The target is the transcriptional repressor SdpR from Actinomycetes, possibly a single domain of it: MHALDVLGDPVRRRTLELLAEGERSSGEVSSVIRAEFGISQPAVSQHLRVLREAGFASVRAEGTRRLYAVEAAPLREVDRWLDRFRGFWEQRLDALGTELARGKRQRRLDQGRGGDSQKPTEKPKNGTDTS

The starting binder is a nanobody of 125 residues: QVQLVESGGGSVQAGGSLRLSCAASGYTSGIYAYGWFRQAPGKEREGVAALDTDTGLLYYADSVKGRFTVSLDNAKNTVYLQMNSLKPEDTALYYCAAATFTPDDQFDPDEYDYWGQGTQVTVSA

A model of the two together, with the target as the first chain:
């Protein structure tokens, strides 16, 4: 099952949010999910199984209890997939940042363009977008 | 609708071994845990060993760790409890149980939906 198919379910997304706050027992997850969604205990168990089998959650025994934790690896895959689209807004943000830097550099140089780095390489007022 | 039938109980001297079997039939694909419980006369039913069917995680009561082993044969839908180095304190009626959801506490009998009839284990000094 593709990571996005797993995350397409609102119960599974909410379950991962709970686990991101810290490890939870199956009873702790079941209590919250049943209250919020009105589904049965076997249905919660099935969602937890899907999350574990897809690698979004890991399980360990602690005494007589079963503890779940969120796993980052499939979330990193989703994040990597999103990288294909970040350019639509990051390019716009980068372009704005570049224009601000270019304007500062232009005022400092005042004559034609200087070939300097990301921020003009030297000076303070256009001091460098060390900031 | 799951039926559980235990077998393998009996009498043995201290230090001996027994293997209990629990044959599960019916809708076993919906089972999330199998548990072995025991009850000695005058005592409450207590968890002995449990098996998580999803992950294979195993749980044992402190009193039996290192002596008892629980296992599942998926092909036969049969749960086993291998009991080694038996002590008189292990004398009890042993029950197999199955849960239709993931138990929060593997040794809470209230979280198990199906129960076998029990098989007697008697360990003489």
């Amino acid at each position: 099952m593709h990571a996005l198919d797993v995350l397409g379910d609102p119960v599974r997304r909410r379950t991962l949010e709970l686990l991101a706050e810290g490890e939870r027992s199956s009873g702790e997850v079941s209590s919250v999910i049943r209250a919020e969604f009105g589904i049965s205990q076997p249905a919660v168990s099935q969602h937890l199984r899907v999350l574990r089998e897809a690698g979004f959650a890991s399980v360990r025994a602690e005494g007589t209890r079963r503890l779940y934790a969120v796993e980052a690896a499939p979330l990193r895959e989703v994040d990597r997939w999103l990288d294909r689209f970040r350019g639509f807004w990051e390019q716009r943000l980068d372009a704005l940042g570049t224009e601000l830097a270019r304007g500062k550099r232009q005022r400092r140089l005042d004559q034609g363009r200087g070939g300097d780095s990301q921020k003009p390489t030297e000076k303070p007022k256009n001091g460098t977008d060390t900031s | 609708q799951v039926q559980l039938v235990e077998s393998g109980g009996g009498s043995v001297q201290a230090g001996g071994s027994l293997r209990l079997s629990c044959a599960a039939s019916g809708y076993t694909s919906g089972i999330y845990a199998y548990g072995w419980f025991r009850q000695a006369p005058g005592k409450e039913r207590e968890g002995v060993a449990a098996l998580d069917t999803d992950t294979g995680l195993l749980y044992y009561a402190d009193s039996v760790k290192g002596r008892f082993t629980v296992s599942l044969d998926n092909a036969k839908n049969t749960v086993y409890l291998q009991m080694n180095s038996l002590k008189p304190e292990d004398t009890a009626l042993y029950y197999c149980a199955a849960a239709t959801f993931t138990p929060d506490d593997q040794f809470d009998p209230d979280e198990y939906d199906y129960w076998g009839q029990g098989t007697q284990v008697t360990v003489s000094a």

The site on SdpR brings together a short stretch from Ser25 to Glu28, a helical face running from Gln41 to Glu53, and the strands and connecting loop between Val59 and Tyr68. It is rich in arginine, with Arg49 and Arg52 on the helix and Arg60, Arg65 and Arg66 on the strands. Every structure here is a model, and computation, not experiment, decides whether a substitution strengthens, weakens or maintains binding.

At the start, the nanobody's CDR1 lays Tyr32 against the target helix. CDR2 offers Asp52 and Asp54 to the arginines and rests Thr55, Leu57 and Tyr59 along the strand region. CDR3, from Phe101 to Phe107, spans all three parts of the site. Substitutions are always in the nanobody, and each round is made on and compared with the running best, initially the starting design.

Round 1 tries Leu57Met + Asp104Glu, and predicted affinity is much lower. Met57 still lies against the target's Val59 and Arg60 but gives up Ala61, and the binder's Asp54 stops packing against Arg52. Glu104 reproduces what the aspartate does, with hydrogen bonds to the target's Ser25 and Gly27 backbone and a salt bridge to Arg65. These modest differences hardly explain so large a drop. Both new side chains are more flexible and may cost more to order, but their effects cannot be separated.

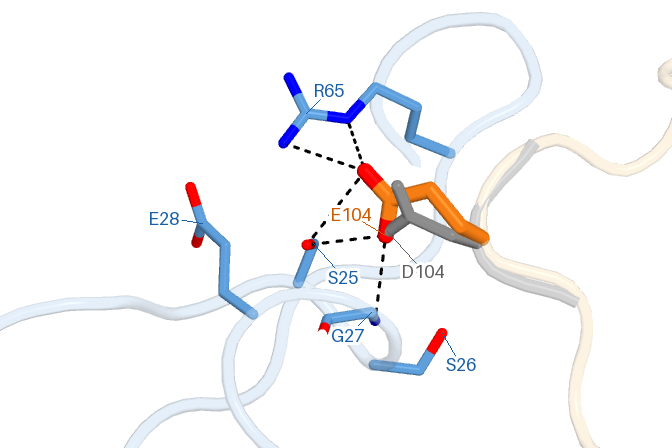
Asp104Glu, with the old side chain in gray, the new one in orange, and the target's Ser25, Ser26, Gly27, Glu28 and Arg65 in blue. These views use one predicted model apiece and draw its polar contacts as dashes; the discussion ignores those that don't recur across predictions.

In round 2, Asp52Gln is expected to give a weaker binder. The salt bridge to the target's Arg66 becomes a hydrogen bond from a neutral amide. Nearby, the binder's Asp54 loses its salt bridges to Arg49 and Arg52, while Tyr59 gains a hydrogen bond to the backbone of target Arg65. On such a basic surface, the lost charge pairing probably outweighs that gain.

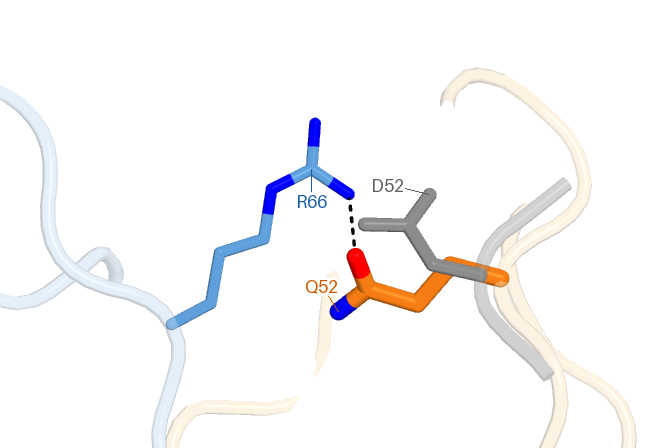
Asp52Gln beside the target's Arg66.

Round 3, Tyr32Phe + Tyr59His, is predicted to be harmless, with no clear benefit. Phe32 keeps the target's Ser45 and Arg49 and also reaches Gln46. His59 stays against Ala61 and Thr64 and adds a hydrogen bond to the Gly63 backbone. Meanwhile, target Arg66 gains a contact with the binder's Leu57 but loses polar bonds to Asp54 and Thr102. The gains and losses may simply cancel, and the starting design remains the running best.

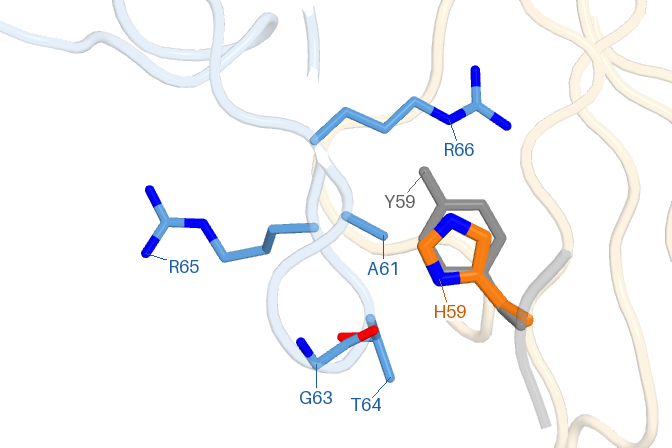
Tyr59His with the target's Ala61, Gly63, Thr64, Arg65 and Arg66.

With Thr55Asn + Tyr59Arg in round 4, predicted affinity falls sharply. The variant cannot be placed reliably on the target, so there are no new contacts to read. In the running best, Thr55 sits against the target's Arg52 and Val59, and Tyr59 against Ala61 and Thr64. A positive charge near target Arg65 and Arg66 is a plausible liability, though losing the threonine's packing could matter too.

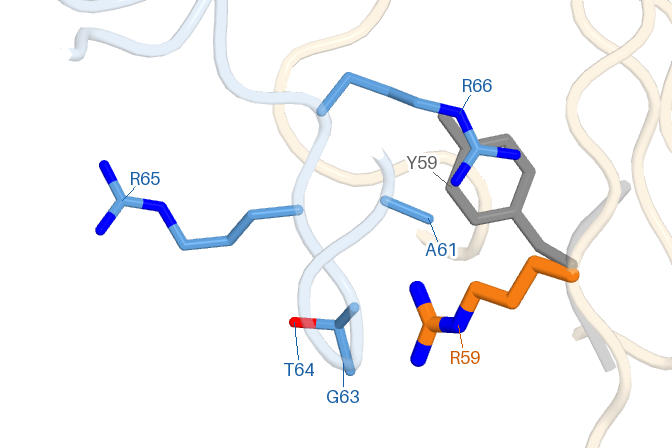
Tyr59Arg with the target's Ala61 and Gly63 through Arg66.

Round 5 makes Tyr32Gly + Phe101Leu, a pair predicted to be very harmful. Again the model settles on no dependable binding mode. Both original rings cover the target helix, Tyr32 at Ser45 and Arg49, and Phe101 at Gln41 and Pro42. Glycine removes a side chain and loosens the backbone, while leucine offers no flat face, so lost packing at either position could be responsible.

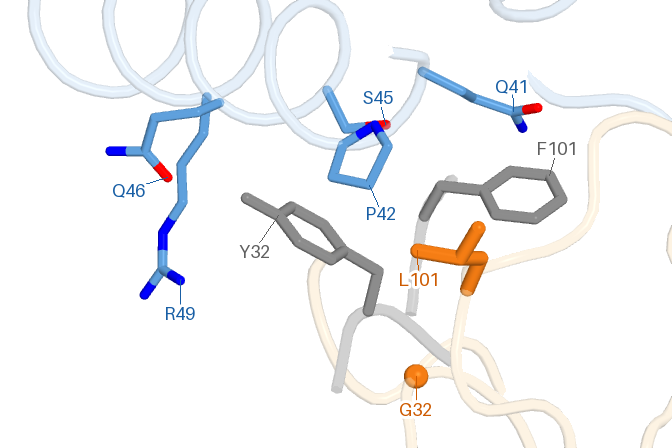
Tyr32Gly and Phe101Leu with the target's Gln41, Pro42, Ser45, Gln46 and Arg49.

Asp54Pro + Asp105Lys, in round 6, is expected to make a far weaker binder. Its position on SdpR is uncertain, leaving only the old contacts to reason from. Asp54 pairs with the target's Arg49, Arg52 and Arg66, and Asp105 hydrogen-bonds to Thr64. Removing both acids and adding a lysine likely suits this basic site poorly, and proline may also distort CDR2.

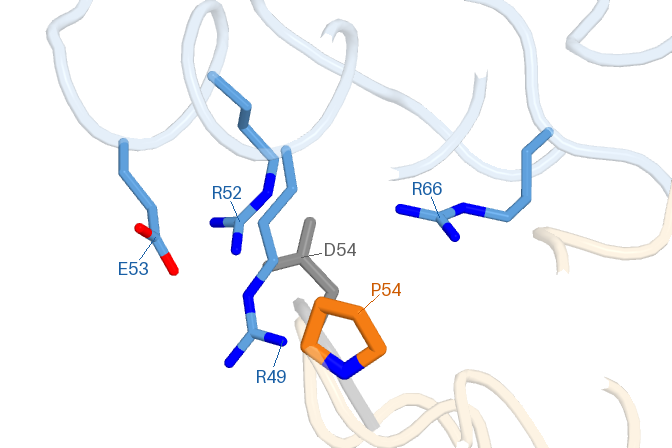
Asp54Pro with the target's Arg49, Arg52, Glu53 and Arg66.

Round 7 tests Asp52Glu, and predicted affinity is lower. The salt bridge to target Arg66 survives, but the binder loses packing from Tyr32 to Arg49 and from Asp54 to Arg52, along with the hydrogen bond from Thr102 to Arg66. Glutamate and glutamine are each a methylene longer than aspartate, and both fare worse here. That suggests length matters at position 52 even when the charge is kept.

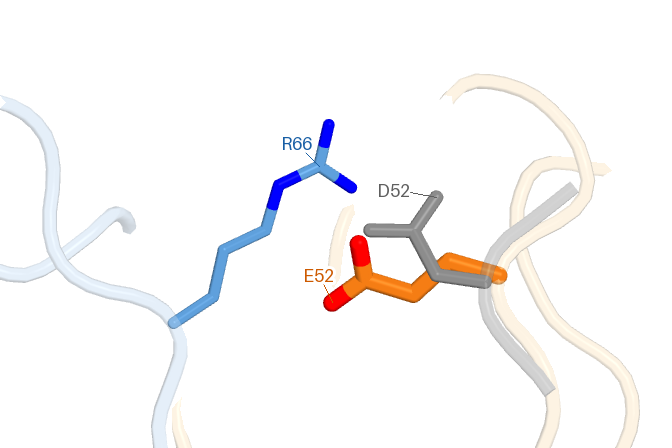
Asp52Glu next to the target's Arg66.

In round 8, Tyr32Arg + Asp52Asn is predicted to be strongly harmful. No trustworthy complex emerges. The pair replaces a ring lying on target Arg49 with a like charge and neutralizes a salt-bridge partner of target Arg66. Poorer electrostatics is a reasonable guess, though neither substitution can be singled out.

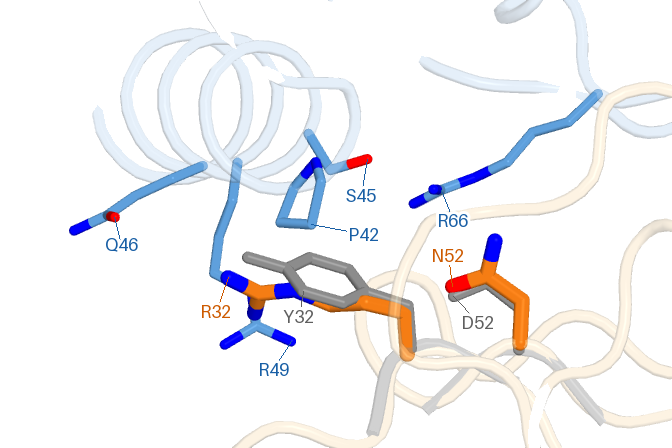
Tyr32Arg and Asp52Asn, with the variant superimposed on the earlier design's pose, near the target's Ser45, Gln46, Arg49 and Arg66.

Round 9 brings Asp104Thr, for which predicted affinity is far lower. The aspartate hydrogen-bonds to the target's Ser25 and Gly27 backbone and pairs with Arg65, whereas the variant's contacts cannot be assigned with confidence. Gly27 lies at the start of a helix, where exposed backbone amides typically welcome a carboxylate. A neutral, branched threonine is probably a poor stand-in.

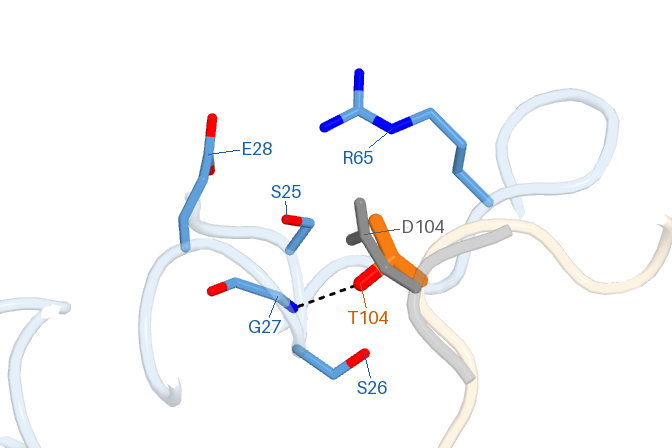
Asp104Thr with the target's Ser25 through Glu28 and Arg65.

Tyr32Phe + Phe101Tyr, in round 10, is predicted to be helpful. Phe32 again adds the target's Gln46 to its contacts with Ser45 and Arg49, and Tyr101 covers Gln41 and Pro42 just as phenylalanine does. Both positions stay aromatic, in effect trading a hydroxyl. Broader packing on the helix may contribute, but Phe32 also appears in the neutral pair of round 3, and neither substitution is isolated. Both go into the new running best.

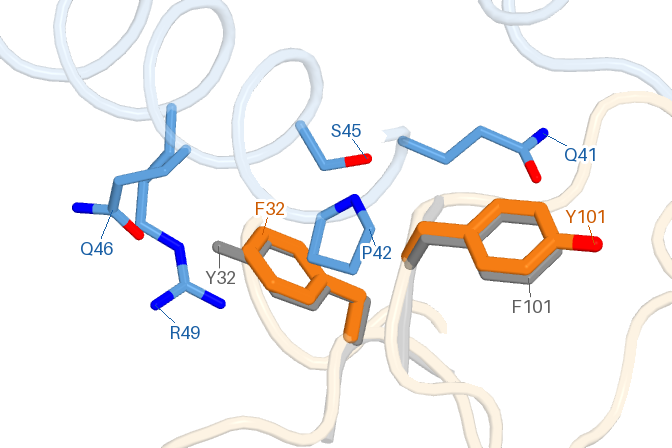
Tyr32Phe and Phe101Tyr with the target's Gln41, Pro42, Ser45, Gln46 and Arg49.

Round 11 introduces Gln106Asp, and predicted affinity is higher. Residue 106 keeps its main-chain hydrogen bond to the backbone of target Thr64, but exchanges packing on that threonine for a salt bridge to Arg66. The binder's Tyr59 now lies against Arg65 and hydrogen-bonds to its backbone and to Arg66. In turn, Arg66 loses its packing with the binder's Asp52, its salt bridge with Asp54 and its hydrogen bond with Thr102. The arginine seems better served by acids from both CDR2 and CDR3, and Asp106 is carried forward.

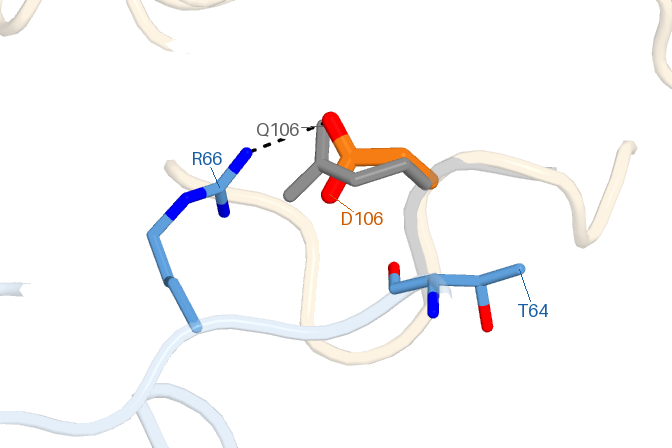
Gln106Asp with the target's Thr64 and Arg66.

In round 12, Phe32Asp is expected to yield a much weaker binder. Where the ring spreads over the target's Ser45, Gln46 and Arg49, the aspartate only grazes Ser45 and makes no salt bridge. The binder's Asp54 and Tyr59 also lose hydrogen bonds to Arg52 and Arg65, respectively, although Asp52 regains packing on Arg66. Position 32 appears to need a broad packing surface, for which a complementary charge is no replacement.

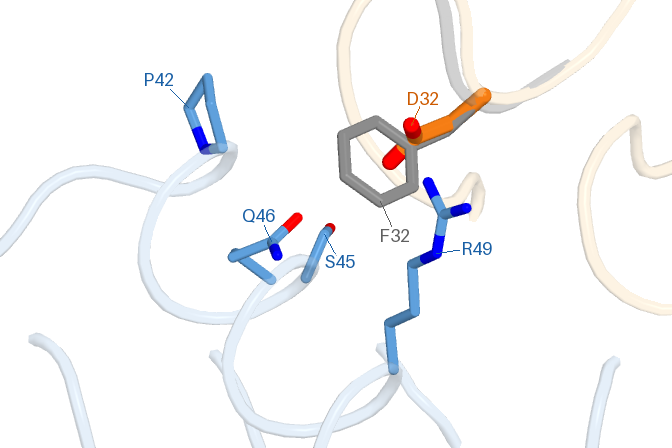
Phe32Asp with the target's Pro42, Ser45, Gln46 and Arg49.

Round 13 tries Thr102Tyr, and the result is expected to be a stronger binder. Tyr102 keeps the backbone hydrogen bond to target Ser45 and the packing on Arg66. It gives up threonine's contact with Ser26 and side-chain hydrogen bond to Ser45, and instead lies against Ser45 and Leu48. Elsewhere, the binder's Asp54 loses its bonds to Arg52, and Tyr59 its hydrogen bond to Arg66. Covering the hydrophobic leucine plausibly more than repays these losses, and Tyr102 joins the running best.

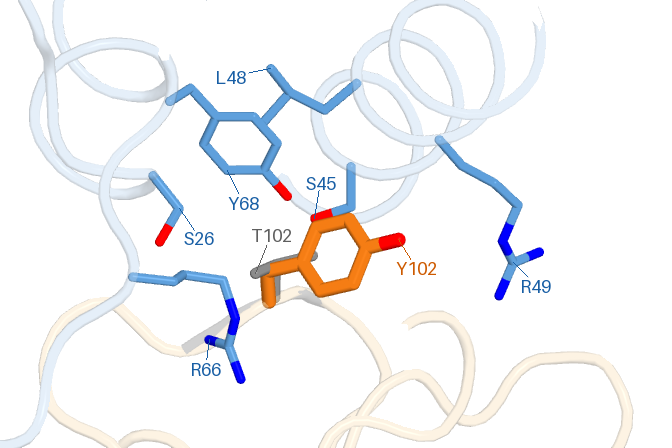
Thr102Tyr with the target's Ser26, Ser45, Leu48, Arg49, Arg66 and Tyr68.

Asp54Gln, in round 14, leaves predicted affinity about the same. Gln54 still rests on target Arg49 but has no salt bridge to it. In exchange, it makes a backbone hydrogen bond to Arg52 and removes a negative charge from beside target Glu53. The trade appears even, and the running best keeps Asp54.

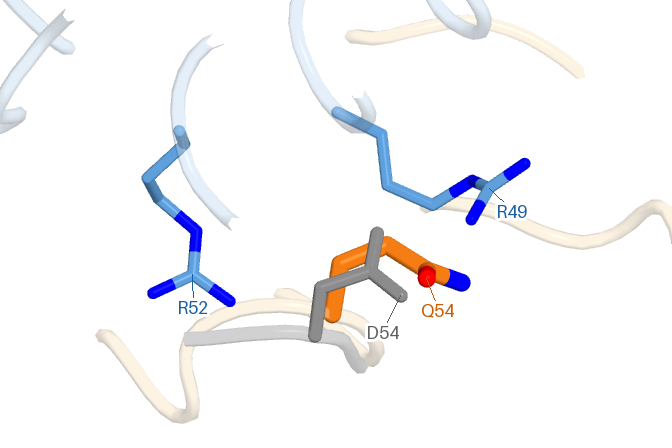
Asp54Gln with the target's Arg49 and Arg52.

Round 15, Tyr59Phe, is predicted to be harmless. Without the hydroxyl, the hydrogen bond to the backbone of target Arg65 goes, but the ring holds on to Ala61, Thr64 and Arg65 and adds Arg66. Ring packing thus seems to be the main job of this position. With no clear gain, Tyr59 stays.

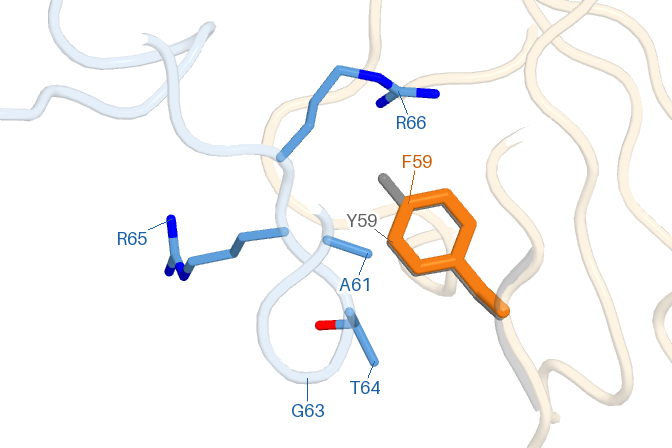
Tyr59Phe with the target's Ala61, Gly63, Thr64, Arg65 and Arg66.

Round 16 combines Tyr59Arg + Tyr102His, and predicted affinity is lower. Arg59 hydrogen-bonds to the target backbone at Gly63 and Arg65, but packs only against Ala61 and brings its charge close to Arg66. His102 adds a hydrogen bond to Ser45 but no longer reaches Leu48. The binder's Asp54 recovers its bonds to Arg52 and Asp106 gains packing on Thr64, while Leu57 loses Arg60. Charge repulsion, lost hydrophobic contact or both may outweigh the new polar bonds, and neither substitution is kept.

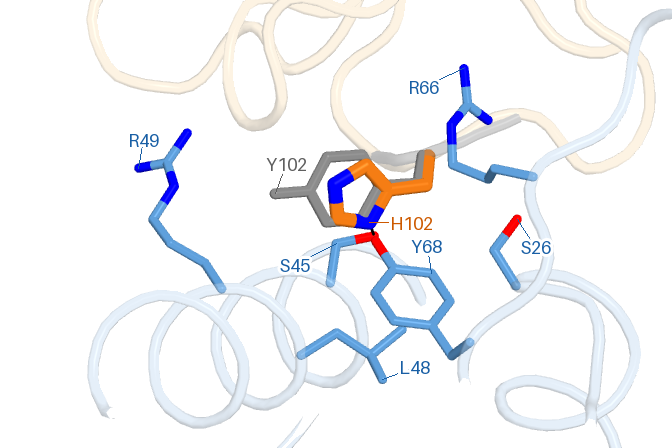
Tyr102His with the target's Ser26, Ser45, Leu48, Arg49, Arg66 and Tyr68.

The best design overall is the one from round 13, carrying Tyr32Phe + Phe101Tyr + Thr102Tyr + Gln106Asp. Its interface is modelled with confidence, and it is expected to be a much stronger binder than the starting nanobody.

Its sequence is: QVQLVESGGGSVQAGGSLRLSCAASGYTSGIFAYGWFRQAPGKEREGVAALDTDTGLLYYADSVKGRFTVSLDNAKNTVYLQMNSLKPEDTALYYCAAATYYPDDDFDPDEYDYWGQGTQVTVSA

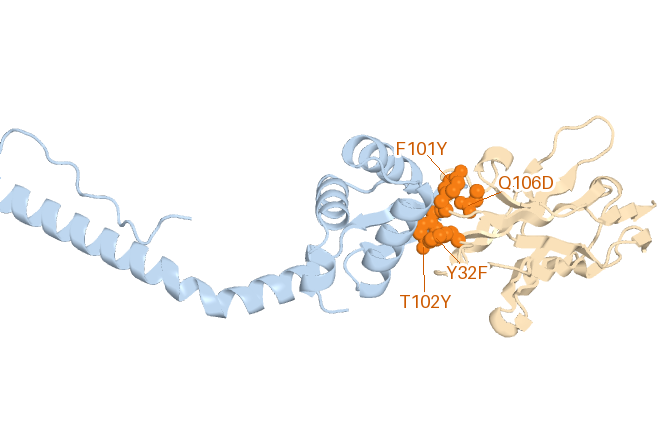
The whole final complex, with SdpR in pale blue, the nanobody in pale orange and the side chains that differ from the start as orange spheres.

Against SdpR, the predictions favor aromatic rings along the target helix: Phe32 on Ser45, Gln46 and Arg49, Tyr101 on Gln41 and Pro42, and Tyr102 reaching Leu48. Of these, only Tyr102 shows its benefit as a single substitution. On the target's strands and their connecting loop, the binder's Thr55, Leu57 and a ring at 59 supply packing, with tyrosine and phenylalanine serving about equally at 59.

The predictions also favor short acids in particular places: Asp52 and Asp106 paired with the target's Arg66, and Asp104 at the target's Ser25 and Gly27. Binder position 54, close to target Glu53, is more forgiving and accepts glutamine in the final design. The changes to avoid are lengthening Asp52, replacing Asp104 with threonine and trading the ring at 32 for a small acid. New arginines or lysines facing this basic site also look unfavorable, with the caveat that each was tried alongside another substitution.